Binding a site built largely from exposed β-strands is a problem of competing with water. Backbone groups, side-chain amides and charges are already well solvated, so a binder must replace the hydrogen bonds it displaces while covering the nonpolar surface among them. Here the site belonged to a DUF3553 domain-containing protein from Acetobacteraceae, and the binder was a 91-residue minibinder.

Target sequence: MQDTEHSSWADTGMRGSFCSFLEPGQFVVHPVHPEWGTGQVQSAIGVRVTVNFEHQGKVMIDASRVELQIFSG

Starting binder: SIVEEIERALRKIKEKYPRIKSITFQIRGDKVYINYSLETDSGEYISESFIIVKKGGLVEILNDEVVHPEYKKEIEKIYKDIFNVLKKILQ

Backbone model:
């Protein structure tokens, strides 16, 4: 029974909650601040992600609390 | 190609500054995103980034604020040098 919630999570898809896979060079949008424009990940050390946003500059984001939206173009 | 020209220019920059460990770039539309890393005297790495934009024949640098104070002068010298060589390629 320990797999029930994990299996349910896997069955509902791959979206969302796995932001710890961010890597330098990925393009993202902030879910609360779309006005910041496109950001590019500068560095990712654990959940501490520095993103260079077009209209806000460089911002340190806690990826465990903010679900950055990966943007492929 | 423009990609090969940028690669060649950045390779020369890397050779000029021994502290640089890596420089990468990505072209998206009218922007070139630059990310590079430096080795500090303690052996740790710091990362910096900026954006070069070509709009209407003008080439500009965006978001180049340096956050690491101890190496700020060298970091600023590097990104200015990168900007100058890429400006010639992109114009």
């Amino acid at each position: 029974m320990q797999d029930t919630e994990h299996s349910s999570w896997a069955d509902t898809g791959m979206r969302g909650s796995f932001c710890s896979f961010l890597e330098p060079g990925q393009f993202v949008v902030h879910p609360v601040h779309p006005e910041w424009g496109t950001g590019q990940v500068q560095s990712a050390i654990g959940v501490r992600v520095t993103v260079n946003f077009e209209h806000q500059g460089k911002v340190m984001i806690d990826a465990s609390r903010v679900e950055l939206q990966i943007f492929s173009g | 190609s423009i990609v090969e020209e940028i690669e060649r220019a950045l390779r020369k920059i890397k050779e000029k500054y021994p502290r640089i460990k890596s420089i990468t770039f990505q072209i998206r539309g009218d922007k070139v995103y630059i990310n590079y890393s430096l080795e500090t005297d303690s052996g740790e790495y710091i990362s910096e980034s900026f954006i070069i934009v070509k709009k209407g024949g003008l080439v500009e640098i965006l978001n180049d604020e340096v956050v690491h104070p101890e190496y700020k002068k060298e970091i600023e010298k590097i990104y200015k040098d990168i900007f100058n060589v890429l400006k010639k390629i992109l114009q």

All structures were generated by a model, and the effects on binding were predicted from those interfaces, not measured. Each candidate was made from, and compared with, the best design so far, called the template. Swaps always refer to binder residues.

## Loop position 64

With D64A, the modelled interaction got much stronger. The loop aspartate had made no consistent contact with the target, and the alanine only grazed target K58. Binder N35 also lost its hydrogen bond to the backbone of target Q42, so the contacts did not explain the gain. Removing a carboxylate may have eased the cost of shedding water near the interface. D64A entered the template.

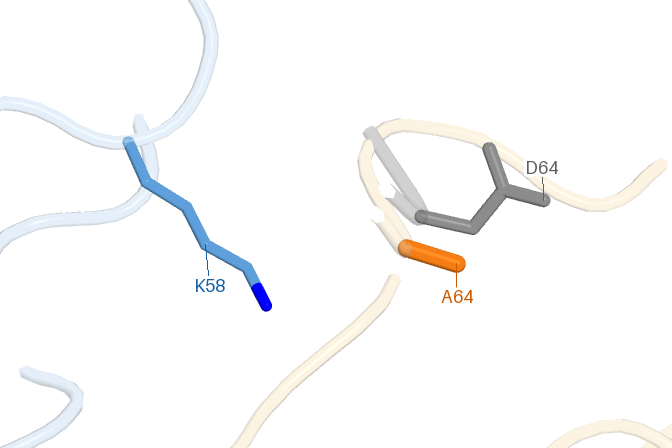
D64A beside target K58, with the old side chain in gray, the new one in orange and the target in blue. In every panel, a dashed line is a polar contact in that particular model; a bond that most other predictions lack is treated as absent in the text.

## Loop position 63

N63Y came out far behind in the prediction. The asparagine had hydrogen-bonded to target N52 through both backbone and side chain, bonded to the backbone of target F53, and rested against target N52 and G57. The tyrosine variant could not be placed reliably on the target. A bulky ring probably could not reproduce the close fit of the small amide.

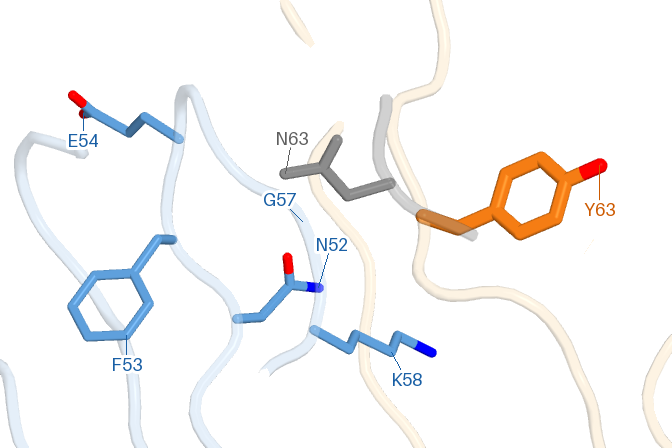
N63Y laid onto the template's pose, with target N52, F53, E54, G57 and K58.

## Leucine at 48

E48L, in the binder's third strand, gave a much poorer predicted binder. The glutamate had formed a salt bridge with target K58, which an uncharged leucine cannot do. No dependable binding arrangement emerged, so the lost charge pair was a likely cause but remained an inference.

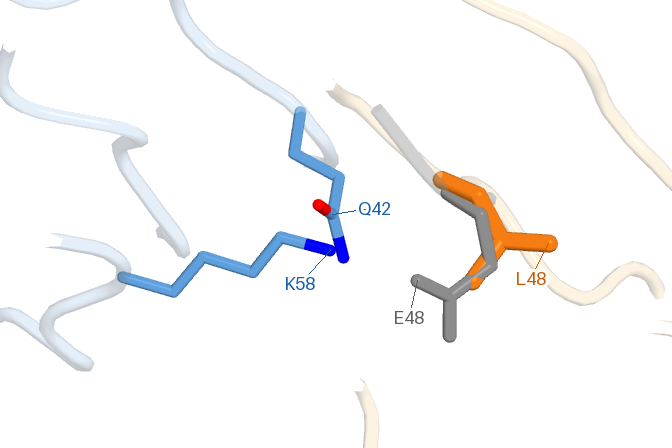
E48L superimposed on the template's pose, near target Q42 and K58.

## Lysine at 48

The E48K candidate was also expected to be a far weaker binder. It put a positive charge where the glutamate had paired with target K58, plausibly turning attraction into repulsion. Its placement on the target was uncertain, and E48 stayed.

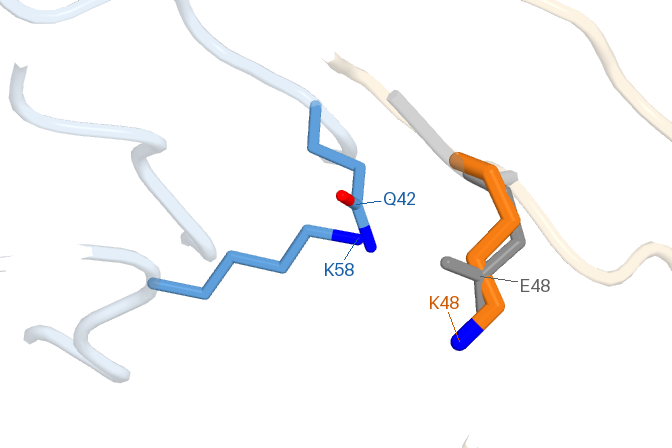
E48K laid onto the template's pose, with target Q42 and K58.

## Loop position 67

V67T came out ahead in the prediction. The valine had leaned against target K58; threonine kept that contact and added a hydrogen bond to target Q42. These side chains have nearly the same branched shape, so the hydroxyl apparently supplied a polar partner without spoiling the fit. Binder N35 also regained its bond to the backbone of target Q42. The template now carried D64A+V67T.

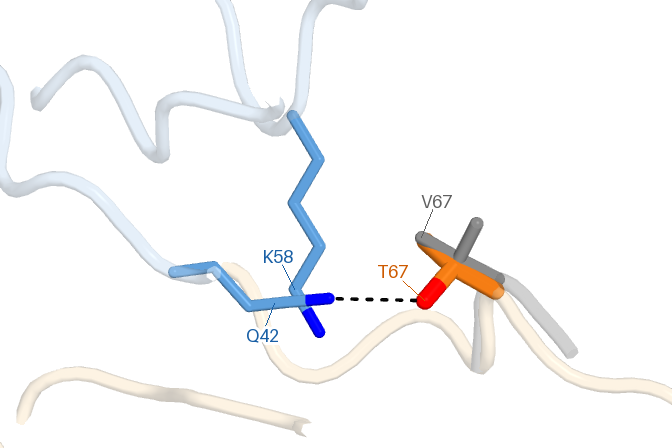
V67T with target Q42 and K58.

## Positions 33, 48 and 49

Y33N+E48N+S49Q made the modelled interaction much weaker. In the template, Y33 lay against target F27 and Q40 and hydrogen-bonded to target E54, E48 paired with target K58, and the S49 hydroxyl bonded to target Q42 and N52. Amides thus replaced a ring, a charge and a small hydroxyl at once. The complex could not be modelled with confidence, and this candidate alone could not apportion the blame.

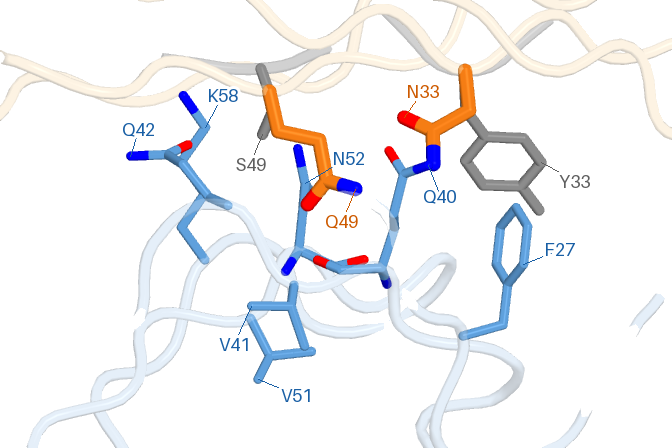
S49Q and Y33N laid onto the template's pose, among target F27, Q40, V41, Q42, V51, N52 and K58.

## Phenylalanine at 33

Y33F left predicted binding about the same. Without the hydroxyl, this second-strand residue lost its hydrogen bond to target E54, but the ring touched that glutamate and still covered target F27 and Q40. Binder R28 gained a hydrogen bond to target T38. The ring seemed to matter more than the hydroxyl, although the new bond may have offset a loss. The template kept Y33.

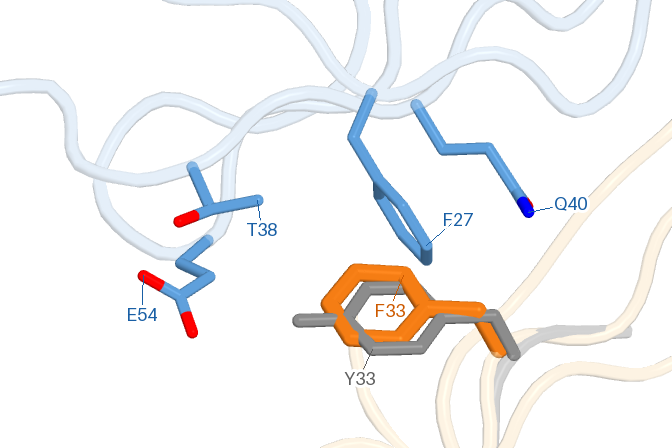
Y33F with target F27, T38, Q40 and E54.

## Valine at 34

I34V finished about level with the template in the prediction. Isoleucine and valine both merely brushed target Q40 from the second strand. Both are β-branched and suit a strand, which may be why the shorter side chain made little difference. The swap was not kept.

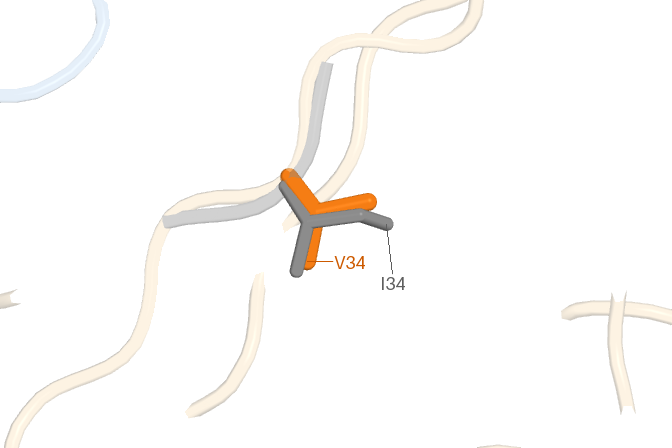
I34V, with no target residue close enough to be drawn.

## Positions 48, 50 and 67

E48Y+F50T+T67E was a much poorer predicted binder, with no trustworthy model of its complex. The swaps removed the carboxylate that paired with target K58, shrank a third-strand ring that only skimmed target N52, and put a longer, charged side chain where threonine had bonded to target Q42. The result fitted the earlier losses at position 48, but any of the swaps could have contributed.

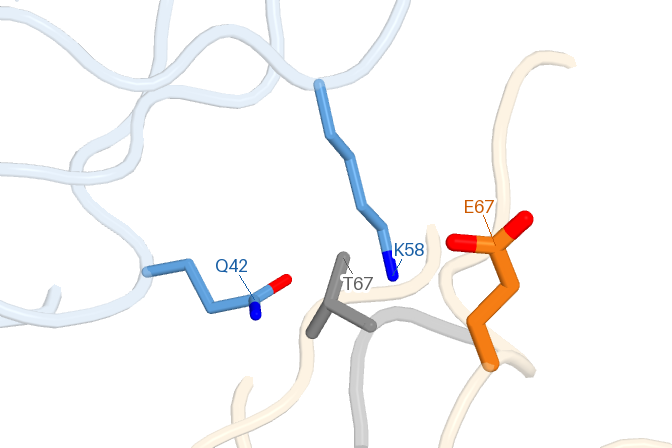
T67E superimposed on the template's pose, beside target Q42 and K58.

## Positions 35, 63 and 64

The prediction put N35F+N63L+A64G far behind. Binder N35 had hydrogen-bonded to the backbone of target V41 and Q42, and binder N63 to target N52 and the backbone of target F53 and E54. Phenylalanine and leucine side chains cannot make those bonds, while glycine may have loosened the loop near target K58. How this candidate would sit was unresolved, as was each swap's share of the loss.

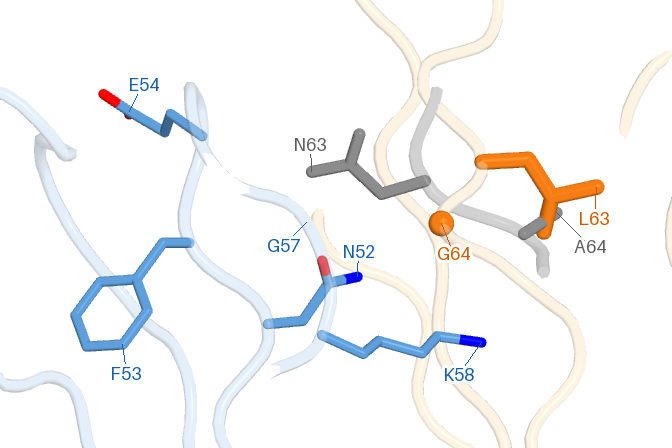
N63L and A64G with target N52, F53, E54, G57 and K58.

## Phenylalanine at 48

With E48F, the modelled interaction became far weaker. The salt bridge to target K58 was no longer possible, and no convincing bound arrangement replaced it. An aromatic face can attract a lysine's charge, but here it appeared to be no substitute for a carboxylate.

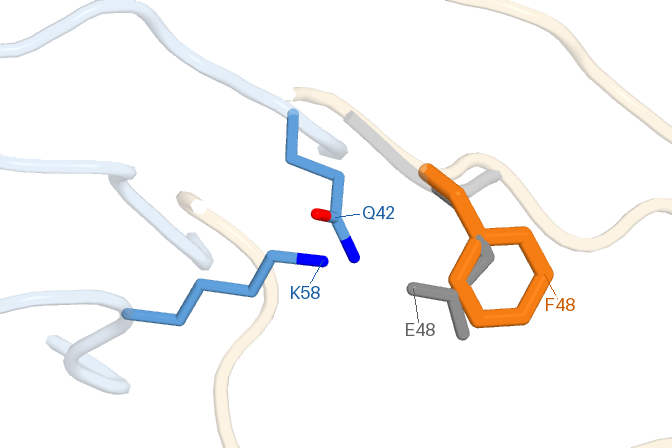
E48F laid onto the template's pose, near target Q42 and K58.

## Alanine at 48

E48A was likewise expected to bind much more weakly, and its position on the target was uncertain. Alanine is too small for crowding to be a likely cause. Since small, aliphatic, aromatic and positive replacements had all fared badly, the simplest reading was that the site needed a negative charge opposite target K58.

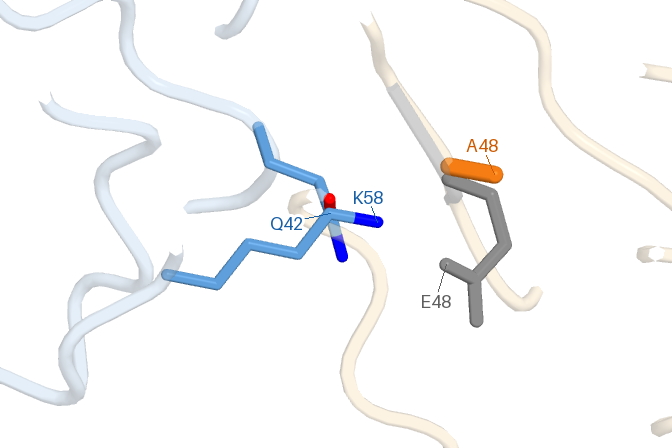
E48A overlaid on the template's pose, with target Q42 and K58.

## Glutamine at 49

On its own, S49Q fell far behind in the prediction. This third-strand position kept its backbone hydrogen bonds to target Q42 and K58, but lost the serine's side-chain bonds to target Q42 and N52. The longer glutamine bonded instead to target Q40 and the backbone of target V41, while binder N35 lost its bonds to the backbone of target V41 and Q42. Glutamine seemed to disrupt a network that serine fitted, and its new bonds did not compensate.

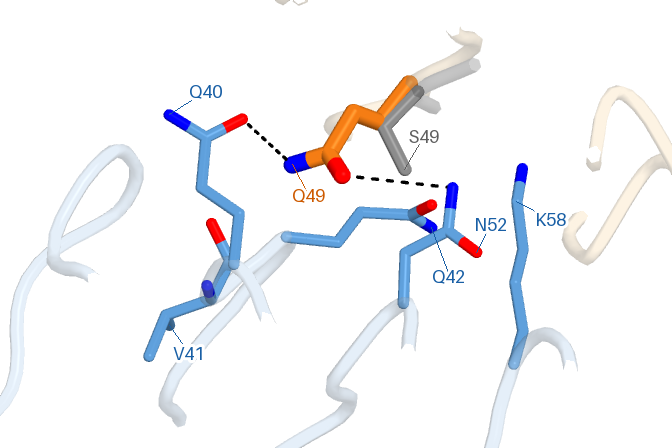
S49Q with target Q40, V41, Q42, N52 and K58.

## Lysine at 28

Predicted binding was essentially unchanged by R28K. From the first strand, arginine had lain against target F27 and F71; lysine stayed on target F27 and traded F71 for G73. Either long, positive side chain seemed adequate, and the template retained R28.

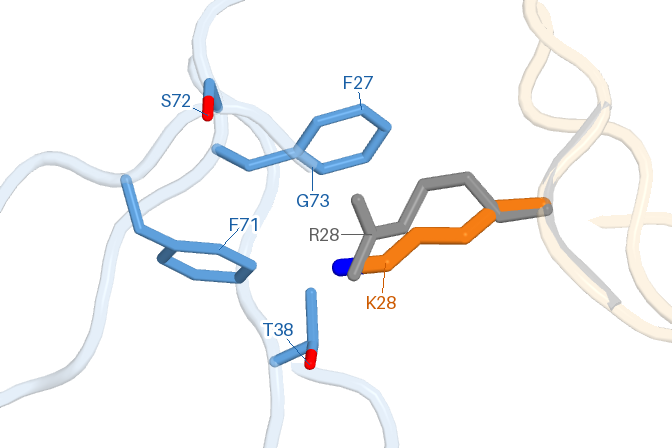
R28K with target F27, T38, F71, S72 and G73.

## Positions 33, 35 and 62

Y33W+N35L+L62I was a better predicted binder. Tryptophan lost the tyrosine's hydrogen bond to target E54 but spread across target F27, T38, G39, Q40 and E54. Leucine exchanged the asparagine's bonds to the target backbone for close contact with target P24 and Q42. In the fourth strand, L62 had no lasting contact, and I62 only just reached target E54. Binder K31 stopped resting against target E54 but kept their salt bridge.

Broader coverage of the surface may have outweighed the lost hydrogen bonds, though no swap was tested alone. All three joined the template.

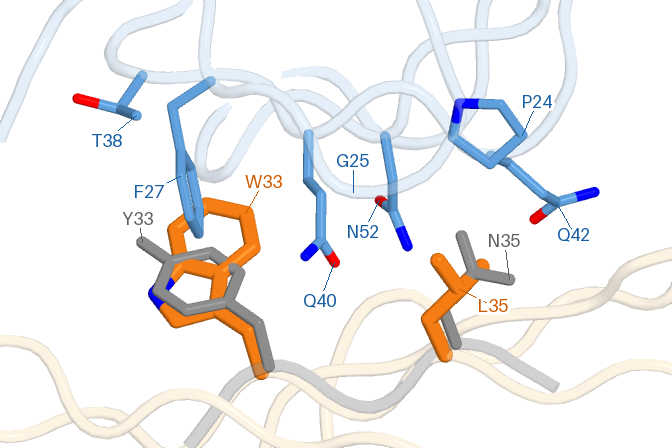
Y33W and N35L with target P24, G25, F27, T38, Q40, Q42 and N52.

## Tyrosine at 31

K31Y made no clear difference to the modelled interaction. The second-strand lysine's salt bridge with target E54 gave way to a hydrogen bond and close contact with the same residue, while binder I51 lost its own contact there. Gains and losses may have cancelled, and the swap was not carried forward.

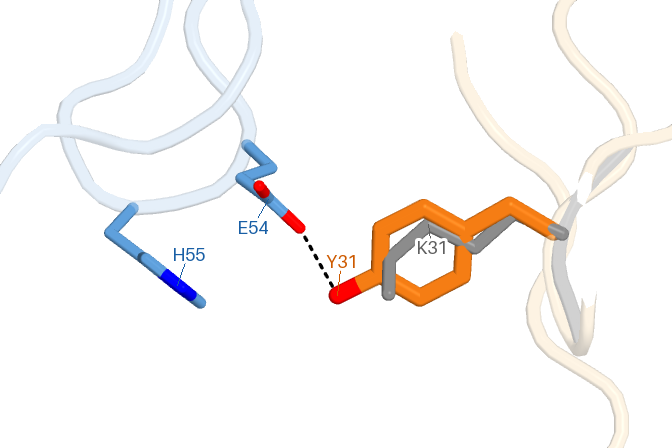
K31Y with target E54 and H55.

## The resulting design

The best design of the series carried Y33W+N35L+L62I+D64A+V67T. It was expected to be a much stronger binder than the starting sequence, and its interface was modelled with confidence.

Final binder: SIVEEIERALRKIKEKYPRIKSITFQIRGDKVWILYSLETDSGEYISESFIIVKKGGLVEIINAEVTHPEYKKEIEKIYKDIFNVLKKILQ

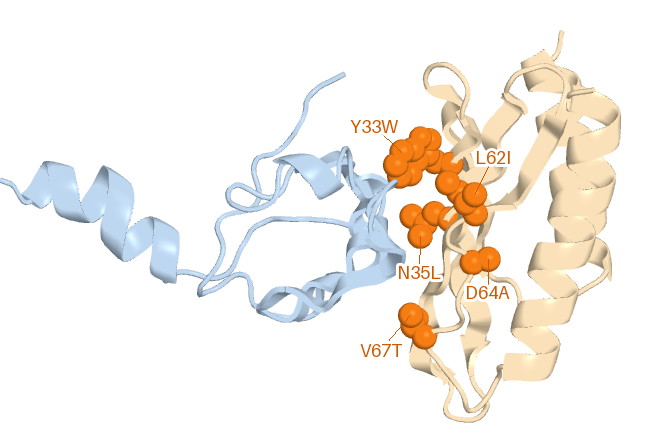
The whole final complex, with the target in pale blue, the binder in pale orange and the side chains that differ from the start as orange spheres.

## What the predictions favored

The predictions favored a closely fitted polar core around target Q42, N52 and K58, held by backbone hydrogen bonds from binder S47, S49, N63 and E65. The preferred side chains were glutamate at 48 to pair with target K58, a small serine at 49 to bridge target Q42 and N52, and asparagine at 63 to meet target N52 and the neighbouring backbone. In the binder loop, alanine did better than aspartate at 64, and threonine better than valine at 67.

Beside that core, they favored an aromatic ring at binder position 33 over target F27 and Q40, with tryptophan doing best in combination with L35 and I62. Binder Q26 and R28 also covered target F27, while binder K31 and I51 met target E54. Positions 28, 31 and 34 tolerated the alternatives tried. The changes to avoid were removing or reversing the charge at 48, lengthening 49 to glutamine, and replacing the amide at 63 with a bulky ring.